Interviewer: What surface does this nanobody cover on its target, the molybdopterin synthase sulfur carrier subunit from Asticcacaulis?

The target sequence is: MKVTVLFFGKVADVMGERHRVLDLADTPGRLFDLRQSVLEAAFASGALEAQRVLMSVNQALTHEDRPLQDGDEVAFFPVFSGG

The starting nanobody is: EVQLVESGGGVVQPGGSLRLSCAASGFTISSNPMYWYRQAAGIERELIASIERIGTTDFVKSVKGRFTISRDNSENTMYLQMNSLRAEDTGLYYCAKLRELTLAEYFANPRGVFYWGQGTLVTVSS

In silico complex, binder last:
């Protein structure tokens, strides 16, 4: 299955890109697994904190784990934090 | 209609403890991720803690190990237990729930991504 990943704001700045297309053909993808695999290096370095990153699936804000489907659009973007 | 009401704030000495409550109506607290924010005077609100639907919690470094979150589903209430309080923990504490919004609505008003309570004041002083 193919998913499109979008990055916005500080998340895009940290990742150095605004979008990525991924092929998840080997296993059914889940949202939280995708978040971890895509943002792993940024979380490990401390450049991003998981609780400060919001997600959307198909332009609807989504914060529960869920299965992903072919053609899903997942966005990662910063939570309002004031800091 | 979604409403959040924080309570339990007060004045406490450094090293003391408080338990804050976030009473929810219009939705089921255990079916939603929930968040705690705090706001010191002259500063924007900062995220301090979260709890996922399945009960997994996460905290910012400044409070990790001192604060815990729990829920009472029969009372539809979330709690923030604050231990070993410090002067820098002084502020107005809010609980928050994500709204059913689009990505475009988020970019138009990032604070609008949440329903907020009115806040409860915590003062840590001698």
């Amino acid at each position: 299955m193919k998913v499109t990943v979008l990055f916005f704001g500080k998340v895009a700045d940290v990742m150095g890109e605004r979008h990525r297309v991924l092929d998840l053909a080997d296993t059914p993808g889940r949202l939280f697994d995708l978040r971890q695999s895509v943002l792993e290096a940024a979380f490990a370095s401390g450049a991003l904190e998981a609780q400060r990153v919001l997600m959307s699936v198909n332009q609807a804000l989504t914060h529960e784990d869920r299965p992903l489907q072919d053609g899903d659009e997942v966005a990662f973007f910063p939570v309002f934090s004031g800091g | 209609e979604v409403q959040l009401v924080e309570s339990g704030g007060g004045v406490v000495q450094p090293g003391g403890s408080l338990r804050l409550s976030c009473a929810a109506s219009g939705f089921t607290i255990s079916s939603n991720p929930m968040y705690w924010y705090r706001q010191a005077a002259g500063i924007e609100r900062e995220l301090i803690a979260s709890i996922e639907r399945i009960g997994t919690t996460d905290f910012v470094k400044s409070v990790k190990g001192r604060f815990t979150i729990s829920r009472d589903n029969s009372e539809n209430t979330m709690y923030l237990q604050m231990n070993s309080l410090r002067a820098e923990d002084t502020g107005l504490y809010y609980c928050a729930k994500l709204r059913e919004l689009t990505l475009a609505e988020y970019f138009a008003n990032p604070r609008g991504v949440f329903y907020w309570g009115q806040g409860t004041l915590v003062t840590v002083s001698s």

Designer: It covers a hydrophobic patch around the target's F8 and F77, the loop from Q59 to E64, a helical stretch at Q51 and R52, and the tail from V79 to G82. Every structure and binding effect here is computed, and none is measured. Numbering runs sequentially along each chain, without an antibody scheme.

Interviewer: With the start as our working design, what do S31F in CDR1 and F114Y in CDR3 do?

Designer: They are predicted to weaken binding. S31 grazes target E64, while F114 rests against target V79. The mutant cannot be placed reliably, so contacts cannot tell us which substitution matters.

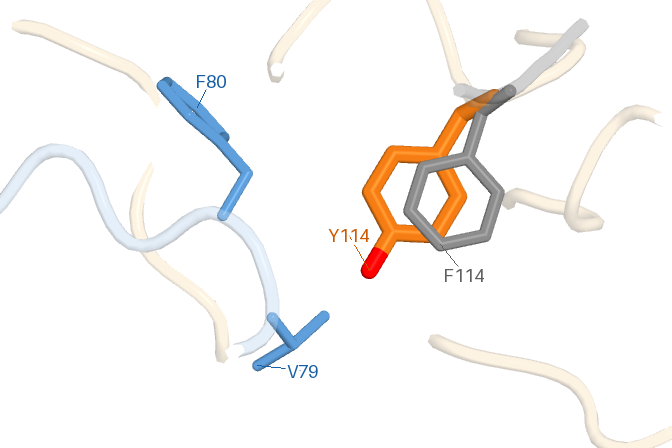
F114Y near target V79 and F80, with the old side chain gray, the new one orange and target residues blue. Only one of the repeated predictions is pictured each time, with dashes for its possible hydrogen bonds; the text follows the consensus of the predictions, so the two can differ.

Interviewer: How about L98F with Y106L, both in CDR3?

Designer: The calculation strongly disfavors them. L98 lies against target H63, and Y106 meets target F77 while hydrogen-bonding to the P78 backbone. Leucine's side chain cannot make that bond, a possible cost, though the mutant's position is uncertain.

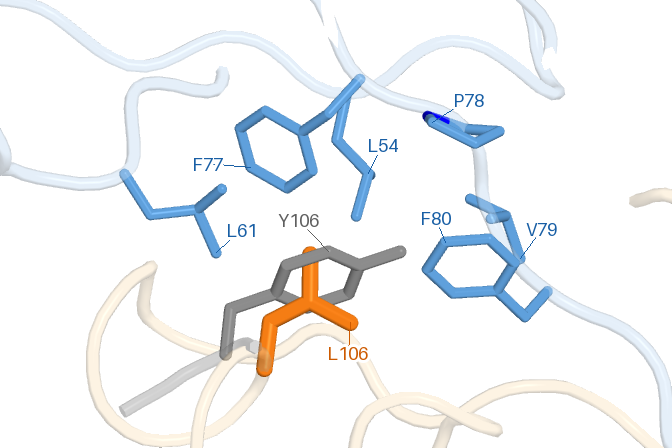
Y106L beside target L54, L61 and F77 through F80.

Interviewer: And S31K, D58L and Y106G?

Designer: That set is expected to hurt. Glycine removes the ring and hydroxyl at 106, and leucine replaces a CDR2 carboxylate beside the target's polar Q51. No dependable structure emerges to separate these changes from S31K.

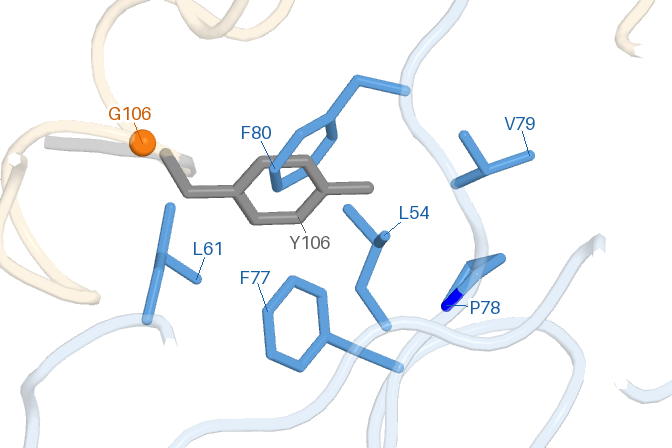
Y106G with target L54, L61 and F77 through F80.

Interviewer: What happens with Y35R in CDR1 and V113N in CDR3?

Designer: The pair is predicted to be neutral, and the working design stays. Binder position 35 only skims the target either way. N113 gives up valine's contact with target L61, but the binder's L98 and Y106 now reach that leucine, perhaps offsetting contacts lost along the target's tail.

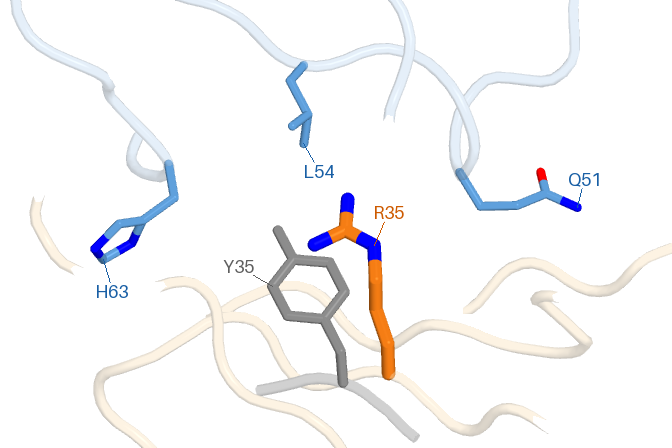
Y35R near target Q51, L54 and H63.

Interviewer: Suppose F114Y comes with S31D?

Designer: This is predicted to diminish binding, and the complex is again uncertain. Both F114Y mutants add a hydroxyl to a ring beside the target's nonpolar V79. That could be the shared problem, but both also change S31.

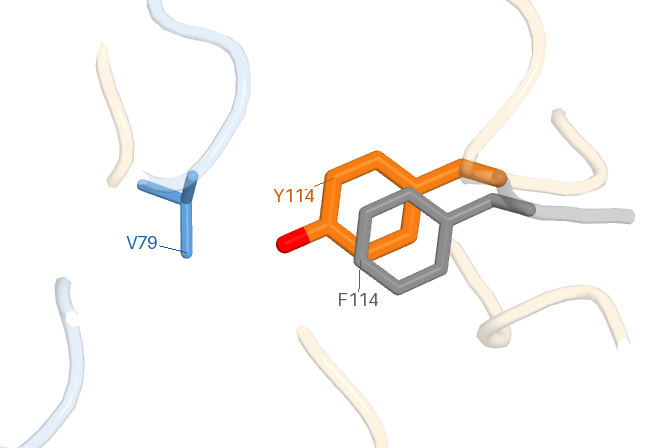
F114Y beside target V79.

Interviewer: What about S50R alone, in CDR2?

Designer: It is predicted to strengthen binding and enters the working design. Serine hardly reaches target Q51, whereas arginine lies along it and hydrogen-bonds to the backbone of target A50. The binder's Y106 and P110 also gain contact with target F80. The longer reach apparently outweighs the nearby positive charge of target R35.

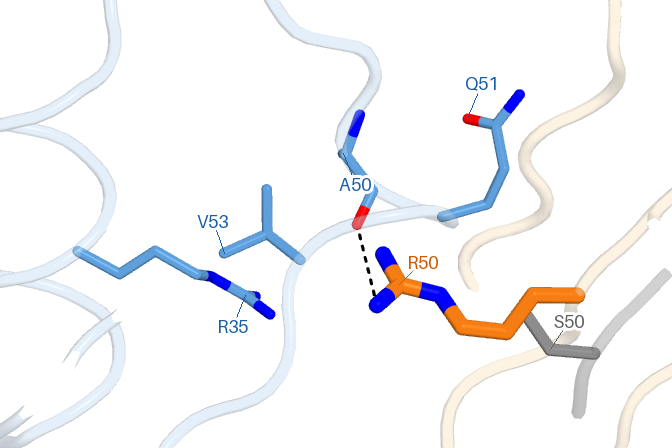
S50R among target R35, A50, Q51 and V53.

Interviewer: On that background, how do F59M and Y106F fare?

Designer: They are expected to hurt badly. F59, in CDR2, bonds to target Q51 through its backbone, which methionine could also do. Phenylalanine at 106 lacks the hydroxyl that bonds to target P78. Without a trustworthy model of the mutant, the cause stays open.

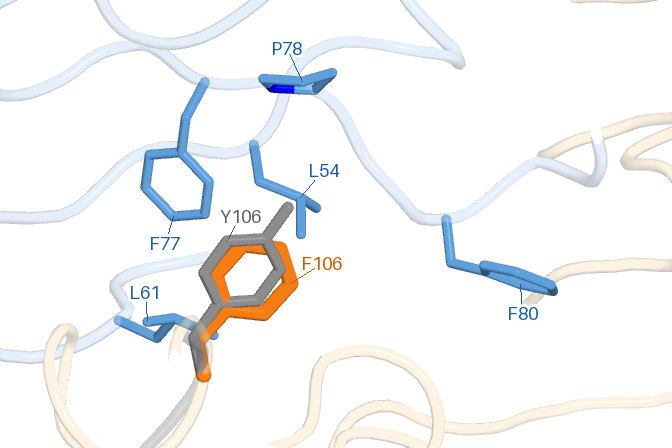
Y106F near target L54, L61, F77, P78 and F80.

Interviewer: And R53K in CDR2 with Y106A?

Designer: The calculation favors this pair, so both are carried forward. The contacts do not readily explain it. K53 loses arginine's salt bridge to target E64, and A106 keeps only target L61 among tyrosine's partners. The binder's L98 and L103 do gain contact with target H63 and S56, respectively, but neither substitution can be credited alone.

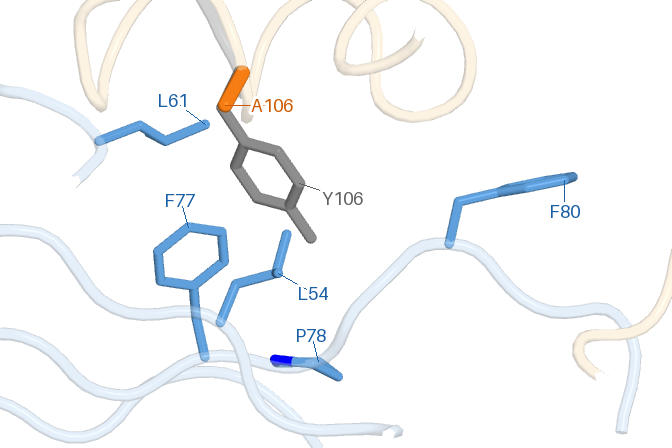
Y106A beside target L54, L61, F77, P78 and F80.

Interviewer: What do P33I, E100D and A106Y do together?

Designer: They are predicted to boost binding, and all join the working design. The restored tyrosine nestles among target L54, L61, F77 and F80 and hydrogen-bonds to the P78 and F80 backbones. In CDR1, I33 touches target H63 as proline did, while CDR3 position 100 has no lasting contact either way. Tyrosine makes the most visible difference, although its share is not isolated.

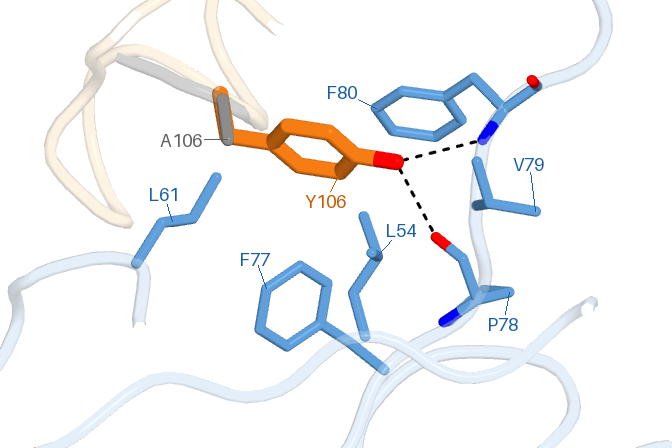
A106Y among target L54, L61 and F77 through F80.

Interviewer: How about L101W and V113W in CDR3?

Designer: They are predicted to be strongly deleterious. W113 spreads from target F80 onto L54 and F77 through V79, but W101 loses the backbone-to-backbone hydrogen bond with target L61, and contacts with target F32, R52 and G82 also go. Extra hydrophobic contact may not repay a disturbed fit elsewhere.

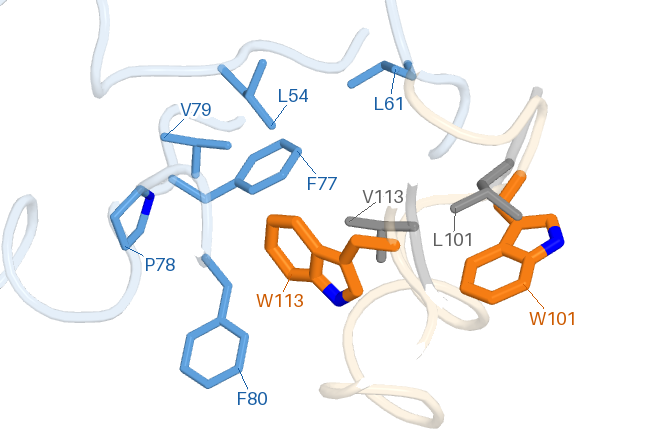
V113W and L101W with target L54, L61 and F77 through F80.

Interviewer: What does Y106F do by itself?

Designer: It is predicted to weaken binding. The ring still meets target L54, L61, F77 and F80, but the hydrogen bonds to the P78 and F80 backbones disappear. This suggests that a ring in this pocket benefits from a hydroxyl that can satisfy the neighboring backbone.

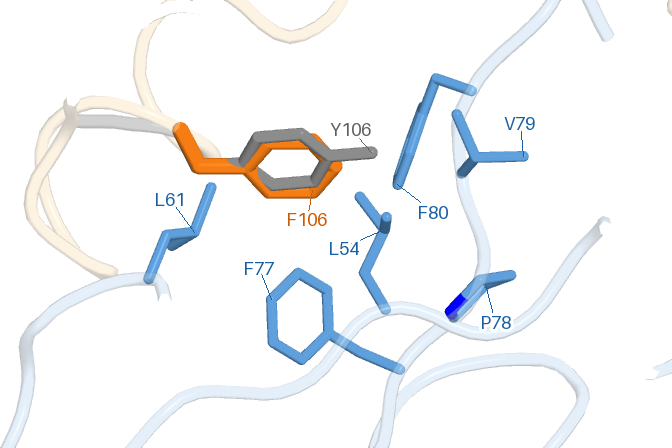
Y106F among target L54, L61 and F77 through F80.

Interviewer: And R50S alone?

Designer: That reversal is expected to hurt greatly. Serine hydrogen-bonds to target Q51, but arginine's bonds to the target's A50 and V53 backbones are lost. Serine is probably too short to replace them, consistent with the earlier S50R result.

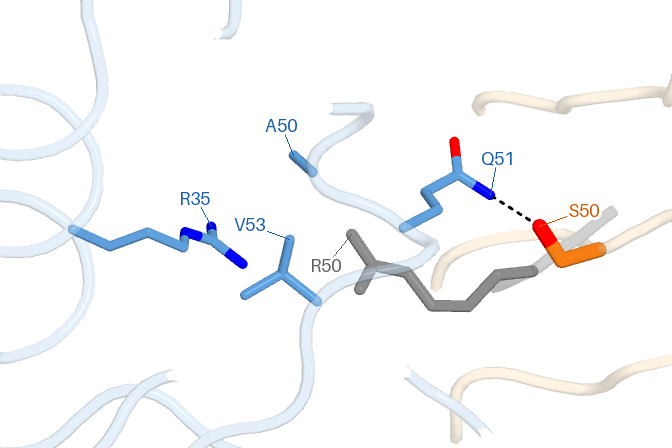
R50S near target R35, A50, Q51 and V53.

Interviewer: What if CDR2 takes R50S, K53S and F59Y together?

Designer: Binding is predicted to diminish sharply. Besides losing arginine's backbone bonds, the mutant loses the salt bridge that K53 makes with target E64 in the current working design. Y59 keeps the backbone bond to target Q51. Since R50S is costly alone, the others' effects are unclear.

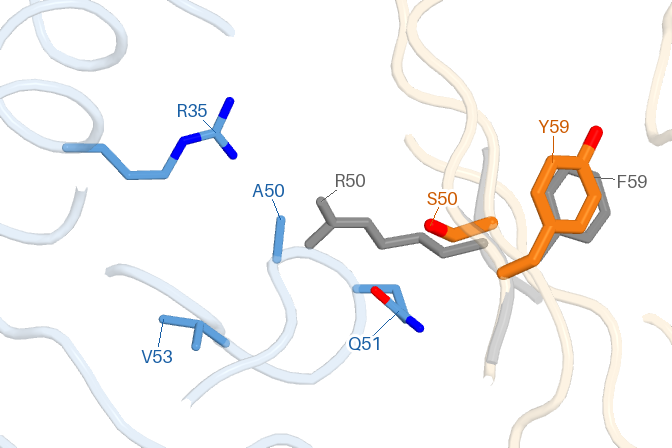
R50S and F59Y with target R35, A50, Q51 and V53.

Interviewer: How do E52H, K53R and L98F compare?

Designer: They are heavily disfavored by the calculation. In the working design, E52 of CDR2 touches target F32 and pairs with target R35, K53 pairs with target E64, and L98 meets target L54. Histidine removes a complementary negative charge, a plausible cost, but the mutant has no reliable placement.

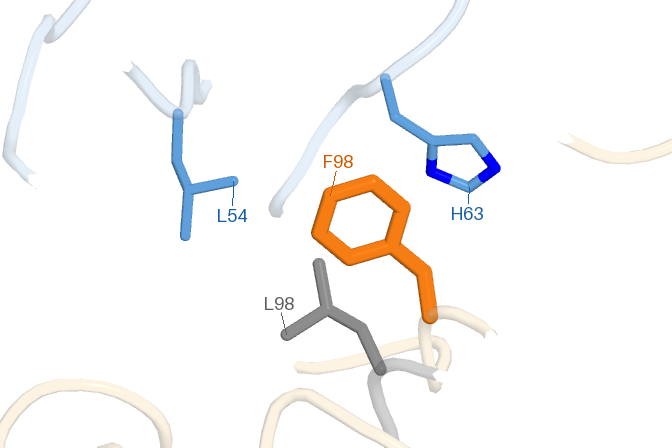
L98F near target L54 and H63.

Interviewer: What about Y35G with F114R?

Designer: This mutant is predicted to weaken binding greatly. Both original rings lie against target V79. The new arrangement is uncertain, but that valine may lose its hydrophobic cover. Y35R was tolerated alongside V113N, so tyrosine itself need not be essential at 35.

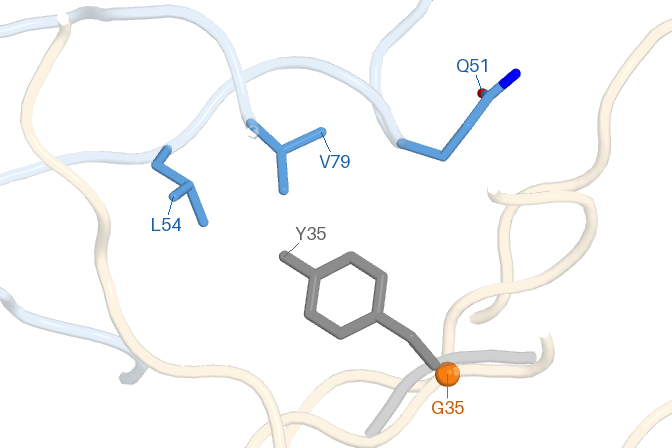
Y35G, laid onto the working design's pose, with target Q51, L54 and V79.

Interviewer: And E52L by itself?

Designer: It is predicted to be highly deleterious. Leucine keeps neither the salt bridge to target R35 nor the contact with target F32, and the binder's R50 loses its bond to target V53. The glutamate may both anchor CDR2 and ease repulsion between the two arginines.

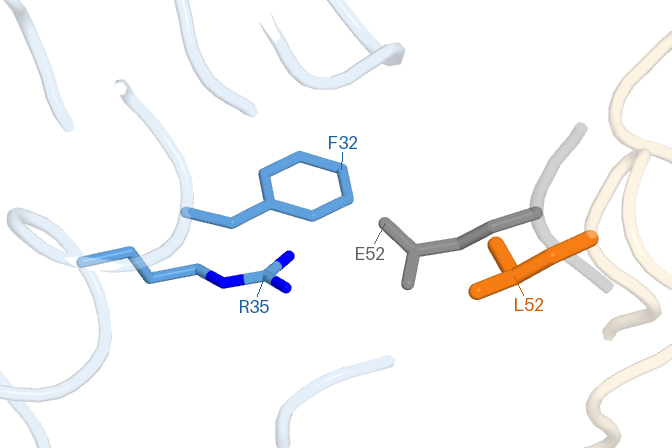
E52L beside target F32 and R35.

Interviewer: What follows from R50S with I54S?

Designer: The calculation strongly disfavors it. Position 54, in CDR2, has no persistent target contact before or after. S50 again trades arginine's backbone bonds for a bond to target Q51, and the nanobody shifts on the target. R50S could suffice to explain the result.

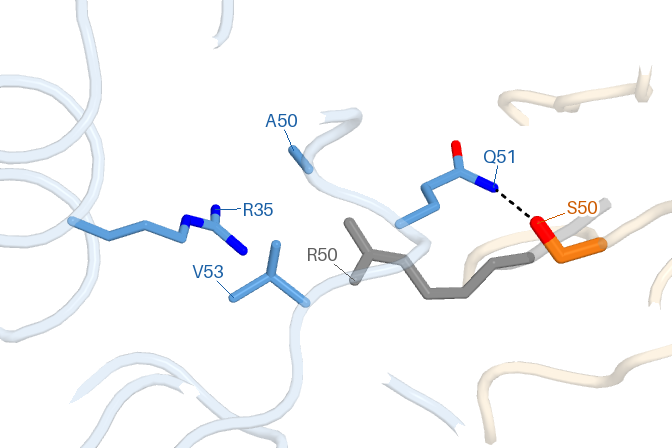
R50S with target R35, A50, Q51 and V53.

Interviewer: And R50K with L103Y?

Designer: They are expected to hurt severely. L103, in CDR3, fits among target F8, Q59, L61 and F77, with its backbone bonded to that of Q59. Tyrosine might crowd this spot, while lysine keeps arginine's charge without its branched hydrogen-bonding group. The modelled complex is too uncertain to test either idea.

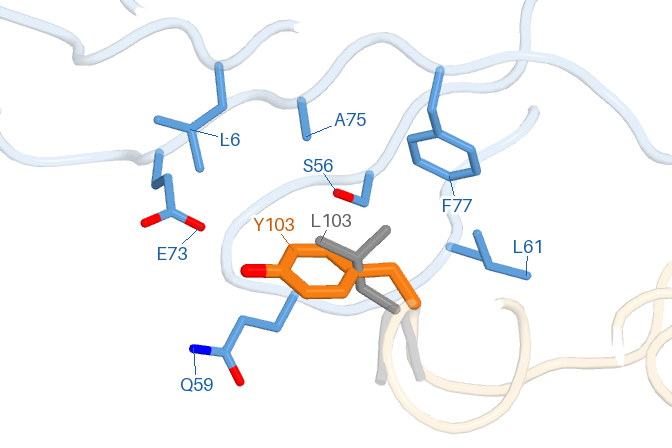
L103Y near target residues including S56, Q59, L61 and F77.

Interviewer: Which design ranks highest overall?

Designer: The one carrying P33I, S50R, R53K and E100D, with tyrosine back at 106. The calculation favors it over the start by a wide margin, and its interface is confidently predicted.

Its sequence is: EVQLVESGGGVVQPGGSLRLSCAASGFTISSNIMYWYRQAAGIERELIARIEKIGTTDFVKSVKGRFTISRDNSENTMYLQMNSLRAEDTGLYYCAKLRDLTLAEYFANPRGVFYWGQGTLVTVSS

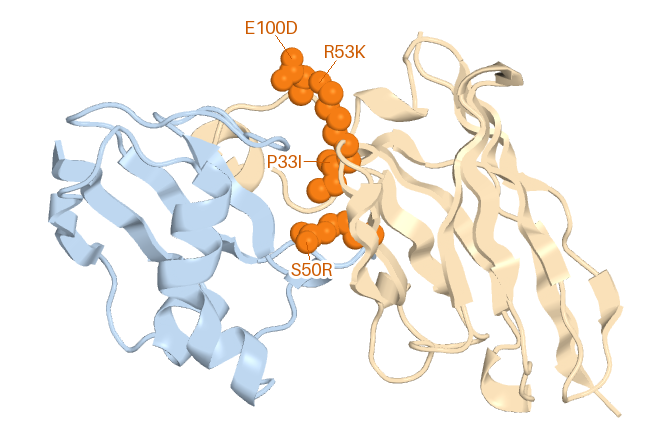
The whole final complex, with the target pale blue, the binder pale orange and side chains that differ from the start as orange spheres.

Interviewer: So what does this target want from a binder?

Designer: The predictions most clearly favor arginine at binder position 50 to reach the target's A50 and V53 backbones, glutamate at 52 to pair with target R35, and tyrosine over phenylalanine at 106 to combine hydrophobic contact with backbone hydrogen bonds. Single substitutions support each.

Less directly, they favor lysine at 53 opposite target E64, leucines at 101 and 103 with their backbones bonded to the target's Q59 to L61 loop, leucine at 98 beside target L54, and aromatic rings at 35 and 114 around target V79. They argue against shortening R50, removing the charge of E52, and adding CDR3 bulk at the expense of backbone hydrogen bonds.